Reading mutations in a minibinder for an archaeal winged helix domain

The starting design is a 66-residue helical minibinder, modelled against an archaeal ArnR1-like winged helix-turn-helix domain-containing protein. All structures here are computed rather than measured, and so is every verdict on whether a mutation helps, harms or leaves binding alone.

Target: MLYKKKHDKVPYRSYNDLKRLVLYALMKLVKKAKGSCVTFTSKKIAITAGLPVQPILLTVIRDILDGLCDNKLILRYSKSSHGIKYMIVSTSPLWKYLKSLSDFQEVEVYKIEKIGEVAISTK

Starting design: QSIDELFNMAVNLEEMMGEAAWEDDDDEEEEEALAAAQGVSPEMWRRYRRLRKQYIKALKENDRQQ

This is the structural model for those sequences.
Amino acid sequence: MLYKKKHDKVPYRSYNDLKRLVLYALMKLVKKAKGSCVTFTSKKIAITAGLPVQPILLTVIRDILDGLCDNKLILRYSKSSHGIKYMIVSTSPLWKYLKSLSDFQEVEVYKIEKIGEVAISTK
Amino acid sequence: QSIDELFNMAVNLEEMMGEAAWEDDDDEEEEEALAAAQGVSPEMWRRYRRLRKQYIKALKENDRQQ
Repeated sequence: MLYKKKHDKVPYRSYNDLKRLVLYALMKLVKKAKGSCVTFTSKKIAITAGLPVQPILLTVIRDILDGLCDNKLILRYSKSSHGIKYMIVSTSPLWKYLKSLSDFQEVEVYKIEKIGEVAISTK
Repeated sequence: QSIDELFNMAVNLEEMMGEAAWEDDDDEEEEEALAAAQGVSPEMWRRYRRLRKQYIKALKENDRQQ
């Protein structure tokens, strides 16, 4: 009961809902960027998305980020005792898509999947 | 095991392990050694890592059925 109450607003039953929150957080980071790249960890994503910094949720976030790496949309930049550090660059089609969204526009997961398919096929 | 059960079990183990649960390393041997250095038994750490994998698998399976 206590853990359910603590996590009432967390969509811990839905991978796609968590993915949408991760992509929304990434959009916020990209729109605030002053340069041509942004680096982040799973913890930074969780905080930006308004998710609790709970290890099990960070594990899901990493799985989502790793999927984006597999589709060549983001990169693994470095690894430290604080975890894997990821990077998105302004030449990424994901960056361009996220940059194009309005502040209140929802990220459409199916469009990310299409973007990833194109990115892989051009390699 | 249901998604609720897996999530709650993982959170419970994280509460028991304290800061050891925060290790975010893809090297299982290094993670186990770091957990042991913080007083977490290898058996508890391996049980926890299995729970994490099971939860993610259940999440993906659940979304596939929607």

The binder's first and third helices lie against the target's Tyr12 to Asn16 stretch and its helix running through Pro55, Ile56 and Val60. A binder loop sets Trp22 beside the target's Pro55 and points aspartates at its Arg62 and Lys79. Each step mutates the incumbent, the best design so far, and is compared with it.

Problem 1. What comes of mutating arginine 52 to lysine in the binder's third helix?

Solution. Predicted binding is about the same, so the incumbent stays. Lys52 rests on the target's Ile56 and Thr59 as arginine does, suggesting that either long side chain serves. Shedding a close approach to the target's like-charged Arg62 brings no evident benefit.

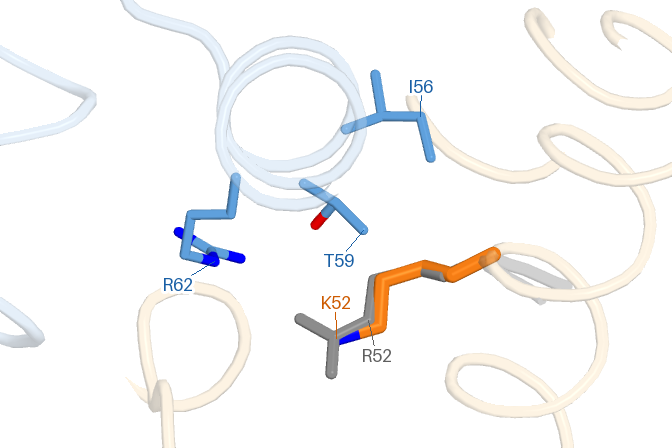
Arginine 52 to lysine beside target Ile56, Thr59 and Arg62, with the old side chain gray, the new one orange and target residues blue. Only one of the repeated predictions is pictured each time, with dashes for its possible hydrogen bonds; the text counts only contacts that most of the models share.

Problem 2. How does glutamate 23 to isoleucine, in the binder's loop, fare?

Solution. The variant is more likely to bind, by the model, and becomes the incumbent. Neither side chain touches the target steadily, so direct contacts do not explain the gain. The neighboring Trp22 now reaches the target's Gln54, while binder Glu14 loses its hydrogen bond to that residue.

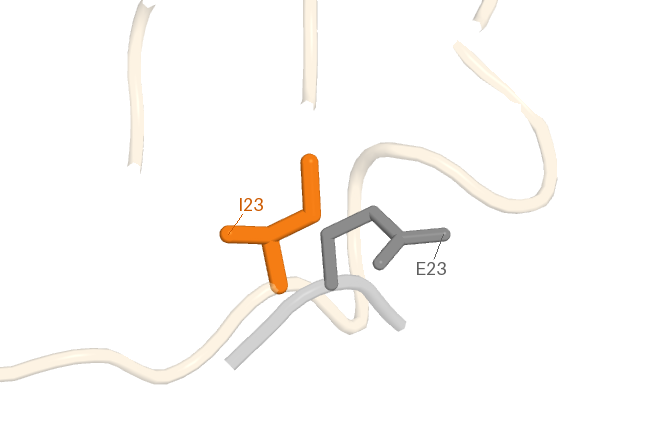
Glutamate 23 to isoleucine, with no target residue near enough to draw.

Problem 3. What if the first helix takes aspartate 4 to lysine and alanine 10 to methionine?

Solution. The result is expected to be a far weaker binder and is dropped. Asp4 hydrogen-bonds to the target's Tyr12 and forms a salt bridge with its Arg13; Lys4 does neither. Met10 still meets target Ile56. Reversing the charge beside an arginine is the likelier cause, though it is not tested alone.

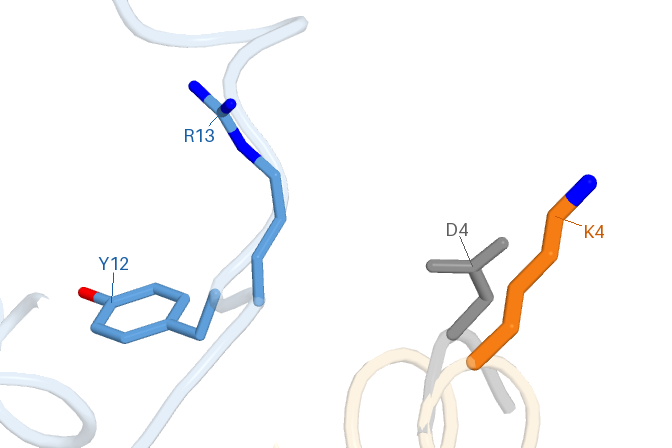
Aspartate 4 to lysine near target Tyr12 and Arg13.

Problem 4. What follows from phenylalanine 7 to tyrosine, tryptophan 22 to proline, arginine 52 to glutamine and tyrosine 55 to phenylalanine?

Solution. This set is inferior by the score and is discarded. Pro22 gives up tryptophan's hold on the target's Val53, Gln54, Pro55 and Leu58. Phe55 lacks the hydroxyl that bonds to the backbone of target Tyr12. These losses seem to outweigh new hydrogen bonds from Tyr7 to target His7 and from Gln52 to target Thr59.

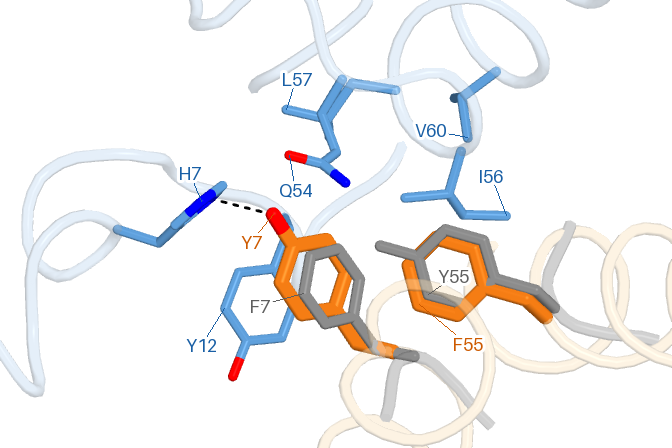
Phenylalanine 7 to tyrosine and tyrosine 55 to phenylalanine among target His7, Tyr12, Ile56 and Val60.

Problem 5. Does methionine 17 to leucine, in the first helix, alter anything?

Solution. The score is essentially level, and Met17 remains. Both residues are hydrophobic, and neither makes lasting contact with the target.

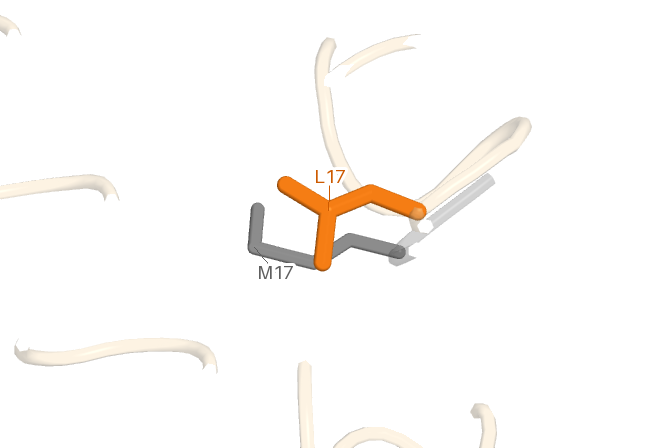
Methionine 17 to leucine, with no target residue within drawing range.

Problem 6. What happens with phenylalanine 7 to asparagine, aspartate 26 to valine, glutamate 31 to glutamine and tyrosine 55 to glutamate?

Solution. By the model, this variant is far less likely to bind, and it is set aside. It cannot be placed reliably, so its contacts are unknown. Polar residues replace both rings resting on the target's Ile56, and valine cannot make Asp26's salt bridge to target Lys79. Either loss could contribute.

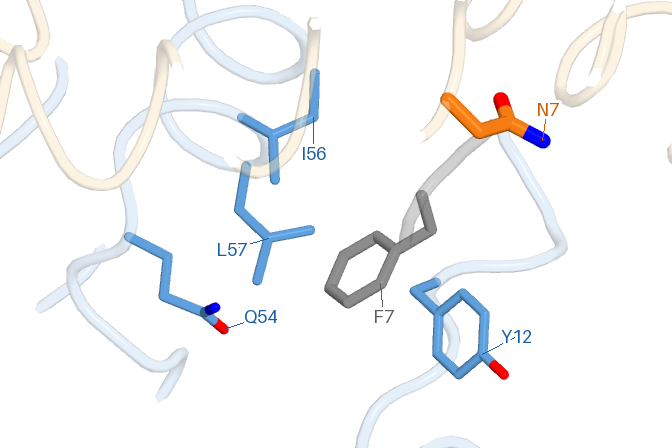
Phenylalanine 7 to asparagine, overlaid on the incumbent's pose, near target Tyr12, Gln54, Ile56 and Leu57.

Problem 7. How do glutamate 14 to aspartate, aspartate 24 to histidine, glutamate 31 to arginine and tyrosine 55 to methionine work together?

Solution. A much weaker binder is expected, and the incumbent holds. His24 trades a salt bridge with the target's Arg62 for a hydrogen bond. Met55 keeps target Ile56 but loses Val60 and the Tyr12 backbone. Asp14 preserves glutamate's contacts and Arg31 gains a bond to the backbone of target Ser80, so suspicion falls on binder positions 24 and 55.

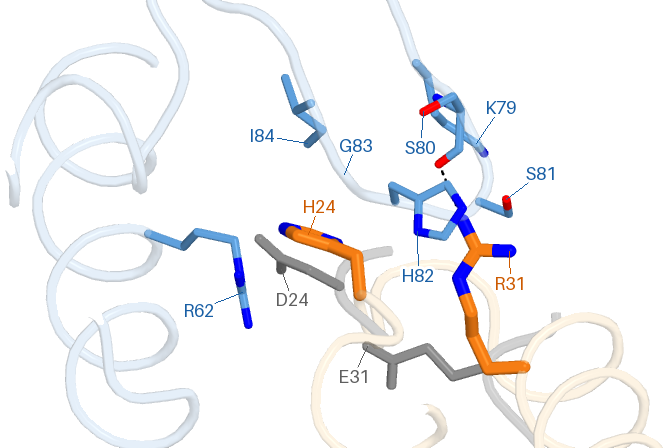
Aspartate 24 to histidine and glutamate 31 to arginine near target Arg62, Ser80, Gly83 and Ile84.

Problem 8. What does phenylalanine 7 to tyrosine do by itself?

Solution. It is about as likely to bind, by the model, and Phe7 stays. The ring still sits on the target's Tyr12 and Ile56, exchanging contact with Leu57 for a hydrogen bond to Gln54. This mutation alone therefore seems unlikely to account for step 4.

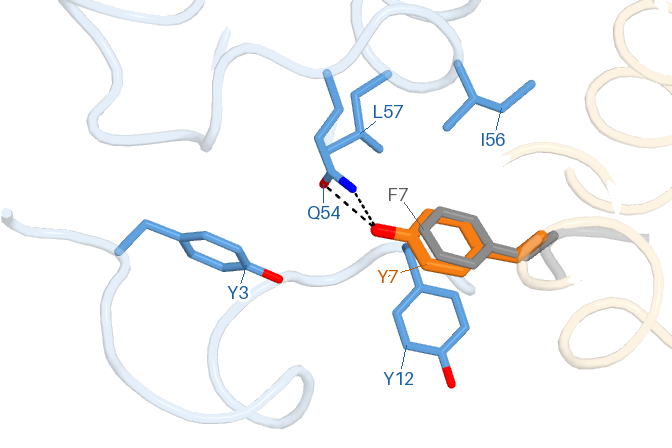
Phenylalanine 7 to tyrosine beside target Tyr12, Gln54, Ile56 and Leu57.

Problem 9. What if the third helix carries tyrosine 55 to arginine and lysine 60 to glutamate?

Solution. The pair is far inferior by the score and is rejected. No dependable binding arrangement emerges. Arginine puts a charge where Tyr55 meets the target's hydrophobic Ile56 and Val60, while glutamate replaces Lys60's salt bridge to target Asp63 with potential repulsion. Their effects cannot be separated.

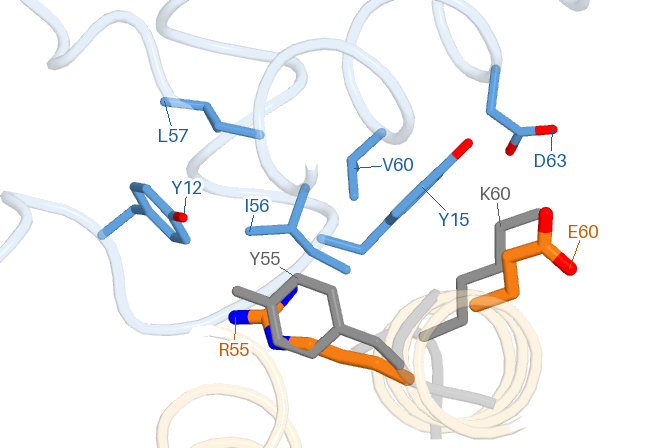
Tyrosine 55 to arginine and lysine 60 to glutamate near target Tyr12, Tyr15, Ile56, Val60 and Asp63.

Problem 10. What results from phenylalanine 7 to tyrosine, glutamate 14 to histidine, tryptophan 22 to aspartate and arginine 46 to lysine?

Solution. The design is expected to bind much more weakly and is not kept. Asp22 only grazes the target's Pro55 and Leu58, which tryptophan covers, and His14 loses the hydrogen bond to the backbone of target Ile56. These are the probable causes, since Tyr7 is tolerated alone and binder position 46 lies off the interface.

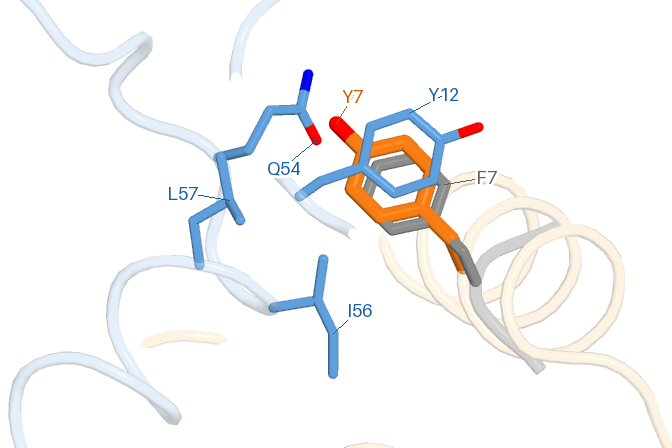
Phenylalanine 7 to tyrosine with target Tyr12, Gln54, Ile56 and Leu57.

Problem 11. How does the binder's isoleucine 56 to threonine, in the third helix, compare?

Solution. Predicted binding hardly moves, leaving the incumbent in place. The smaller, more polar threonine still touches the target's Asp63 but no longer its Thr59 or Val60. That packing appears dispensable.

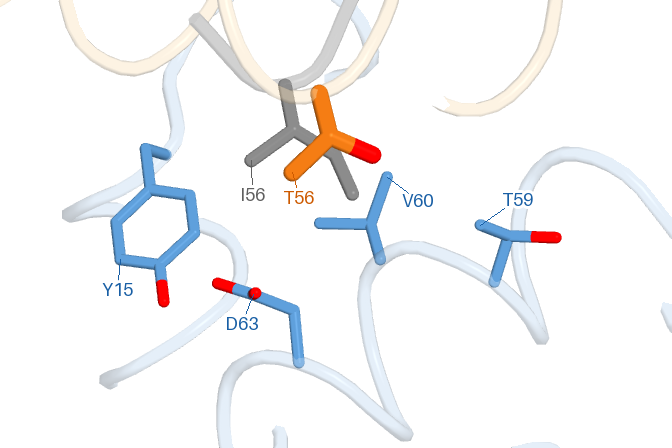
Isoleucine 56 to threonine near target Thr59, Val60 and Asp63.

Problem 12. What about isoleucine 3 to threonine, alanine 21 to isoleucine, leucine 59 to tyrosine and aspartate 63 to glutamate?

Solution. Binding is far less likely, by the model, and none is retained. The complex is too uncertain to interpret. In the incumbent, Leu59 nestles against the target's Arg13, Tyr15 and Val60, and binder Asp63 bonds to the backbone of target Tyr15 and Asn16. Larger replacements may not fit. The mutations also disturb Ile3, against target Arg13, and Ala21, against target Pro55.

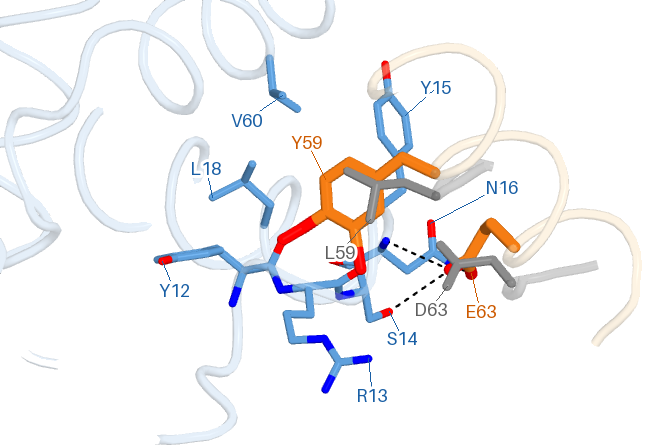
Leucine 59 to tyrosine and aspartate 63 to glutamate beside target Arg13, Ser14, Tyr15, Asn16 and Val60.

Problem 13. What is the effect of aspartate 25 to tryptophan in the loop?

Solution. The two designs are roughly tied by the score, so Asp25 stays. Its salt bridge with the target's Lys79 gives way to packing along Lys79, Ser80 and Ser81. Binder Glu30 picks up a salt bridge to that lysine, which may compensate.

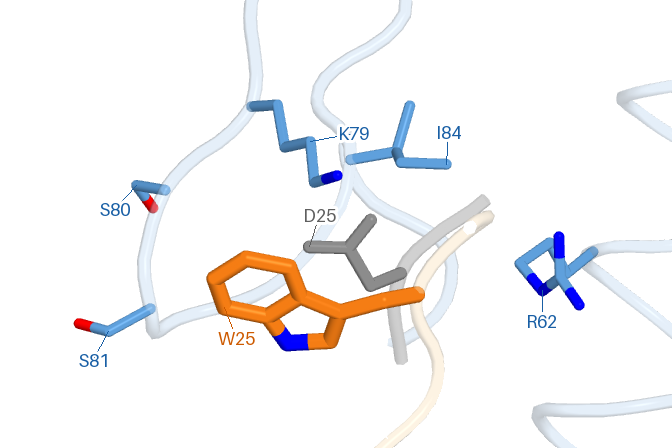
Aspartate 25 to tryptophan near target Lys79, Ser80 and Ser81.

Problem 14. How does tryptophan 22 to tyrosine fare alongside arginine 52 to lysine?

Solution. This is expected to be a stronger binder and becomes the incumbent. Tyr22 keeps a ring on the target's Pro55 and Leu58 and adds a hydrogen bond to the backbone of its Val53. Lys52 retains arginine's contacts. Because lysine alone makes little difference in step 1, tyrosine is the likelier contributor, although that comparison precedes Ile23.

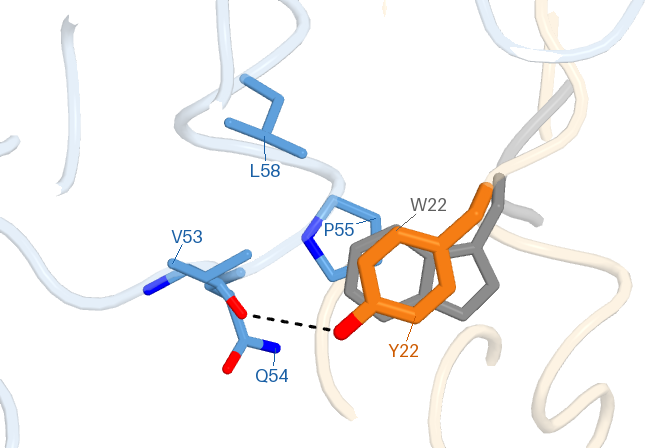
Tryptophan 22 to tyrosine beside target Val53, Gln54, Pro55 and Leu58.

Problem 15. What comes of phenylalanine 7 to methionine, lysine 52 to threonine, tyrosine 55 to valine and lysine 60 to histidine?

Solution. The variant is less likely to bind, by the model, and is passed over. Met7 leaves the target's Tyr12 and Ile56 for its Val10. Val55 loses target Val60 and the Tyr12 backbone bond, and His60 loses the salt bridge to target Asp63. Thr52 keeps lysine's packing. The losses may well add up.

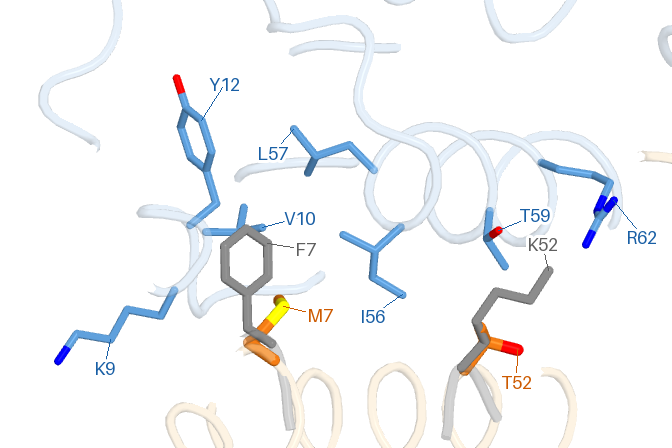
Phenylalanine 7 to methionine and lysine 52 to threonine near target Val10, Tyr12, Ile56 and Thr59.

Problem 16. What follows from alanine 10 to isoleucine, glutamate 31 to alanine, arginine 49 to leucine and arginine 50 to methionine?

Solution. The combination is superior by the score and takes over as incumbent. Only Ile10 touches the target steadily, bringing a larger hydrophobic group to its Ile56. Elsewhere, binder Asp25 gains a salt bridge to target Arg62, and Asp26 to target Arg76, despite nearing the like-charged Asp66. Removing arginines may also suit this basic target, but no single mutation can be credited.

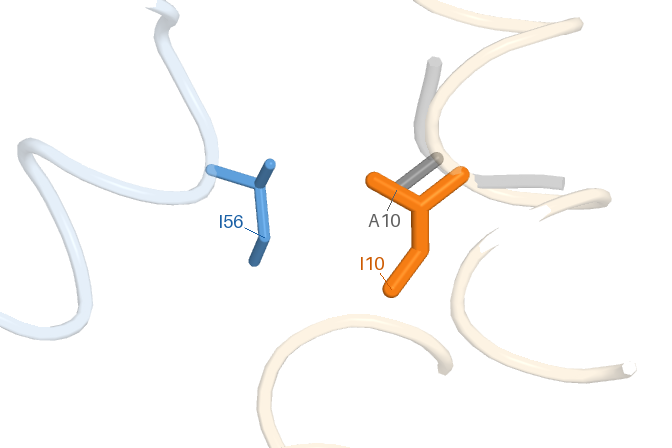
Alanine 10 to isoleucine beside target Ile56.

Problem 17. Does isoleucine 10 to leucine, in the first helix, matter?

Solution. Expected binding is much the same, and Ile10 is kept. Both isomers lean on the target's Ile56, so the position of the branch seems unimportant.

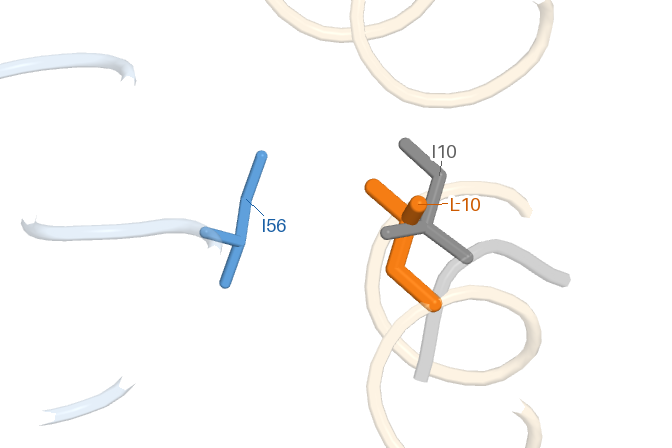
Isoleucine 10 to leucine beside target Ile56.

The best design is the one from step 16, carrying Ile10, Tyr22, Ile23, Ala31, Leu49, Met50 and Lys52. It is far superior to the start by the score, and its interface is predicted with confidence.

Final design: QSIDELFNMIVNLEEMMGEAAYIDDDDEEEAEALAAAQGVSPEMWRRYLMLKKQYIKALKENDRQQ

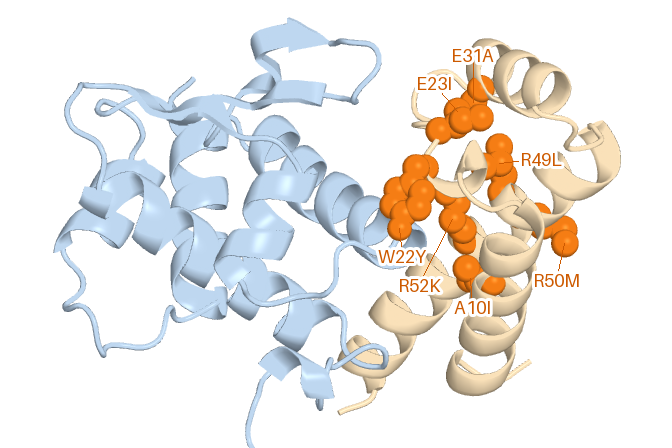
The final complex, with the target pale blue, the binder pale orange and side chains that differ from the start as orange spheres.

The predictions favor hydrophobic cover for the target's Ile56 and Val60, from an aromatic ring at binder position 7, isoleucine or leucine at 10, Tyr55 and Leu59. They favor an aromatic at binder position 22 over target Pro55 and Leu58, with tyrosine in the best design. Hydrogen bonds from binder Glu14, Tyr22, Tyr55 and Asp63 anchor the target's backbone.

The favored designs also pair charges: binder Asp4 with target Arg13, the loop aspartates with target Arg62, Arg76 and Lys79, and binder Lys60 with target Asp63. Binder positions 17, 25 and 56 show some latitude. The predictions argue against reversing the charge at binder positions 4 or 60, losing the rings at 7 or 22, replacing Tyr55, or enlarging Leu59 and Asp63, although each warning rests on mutations made in combination.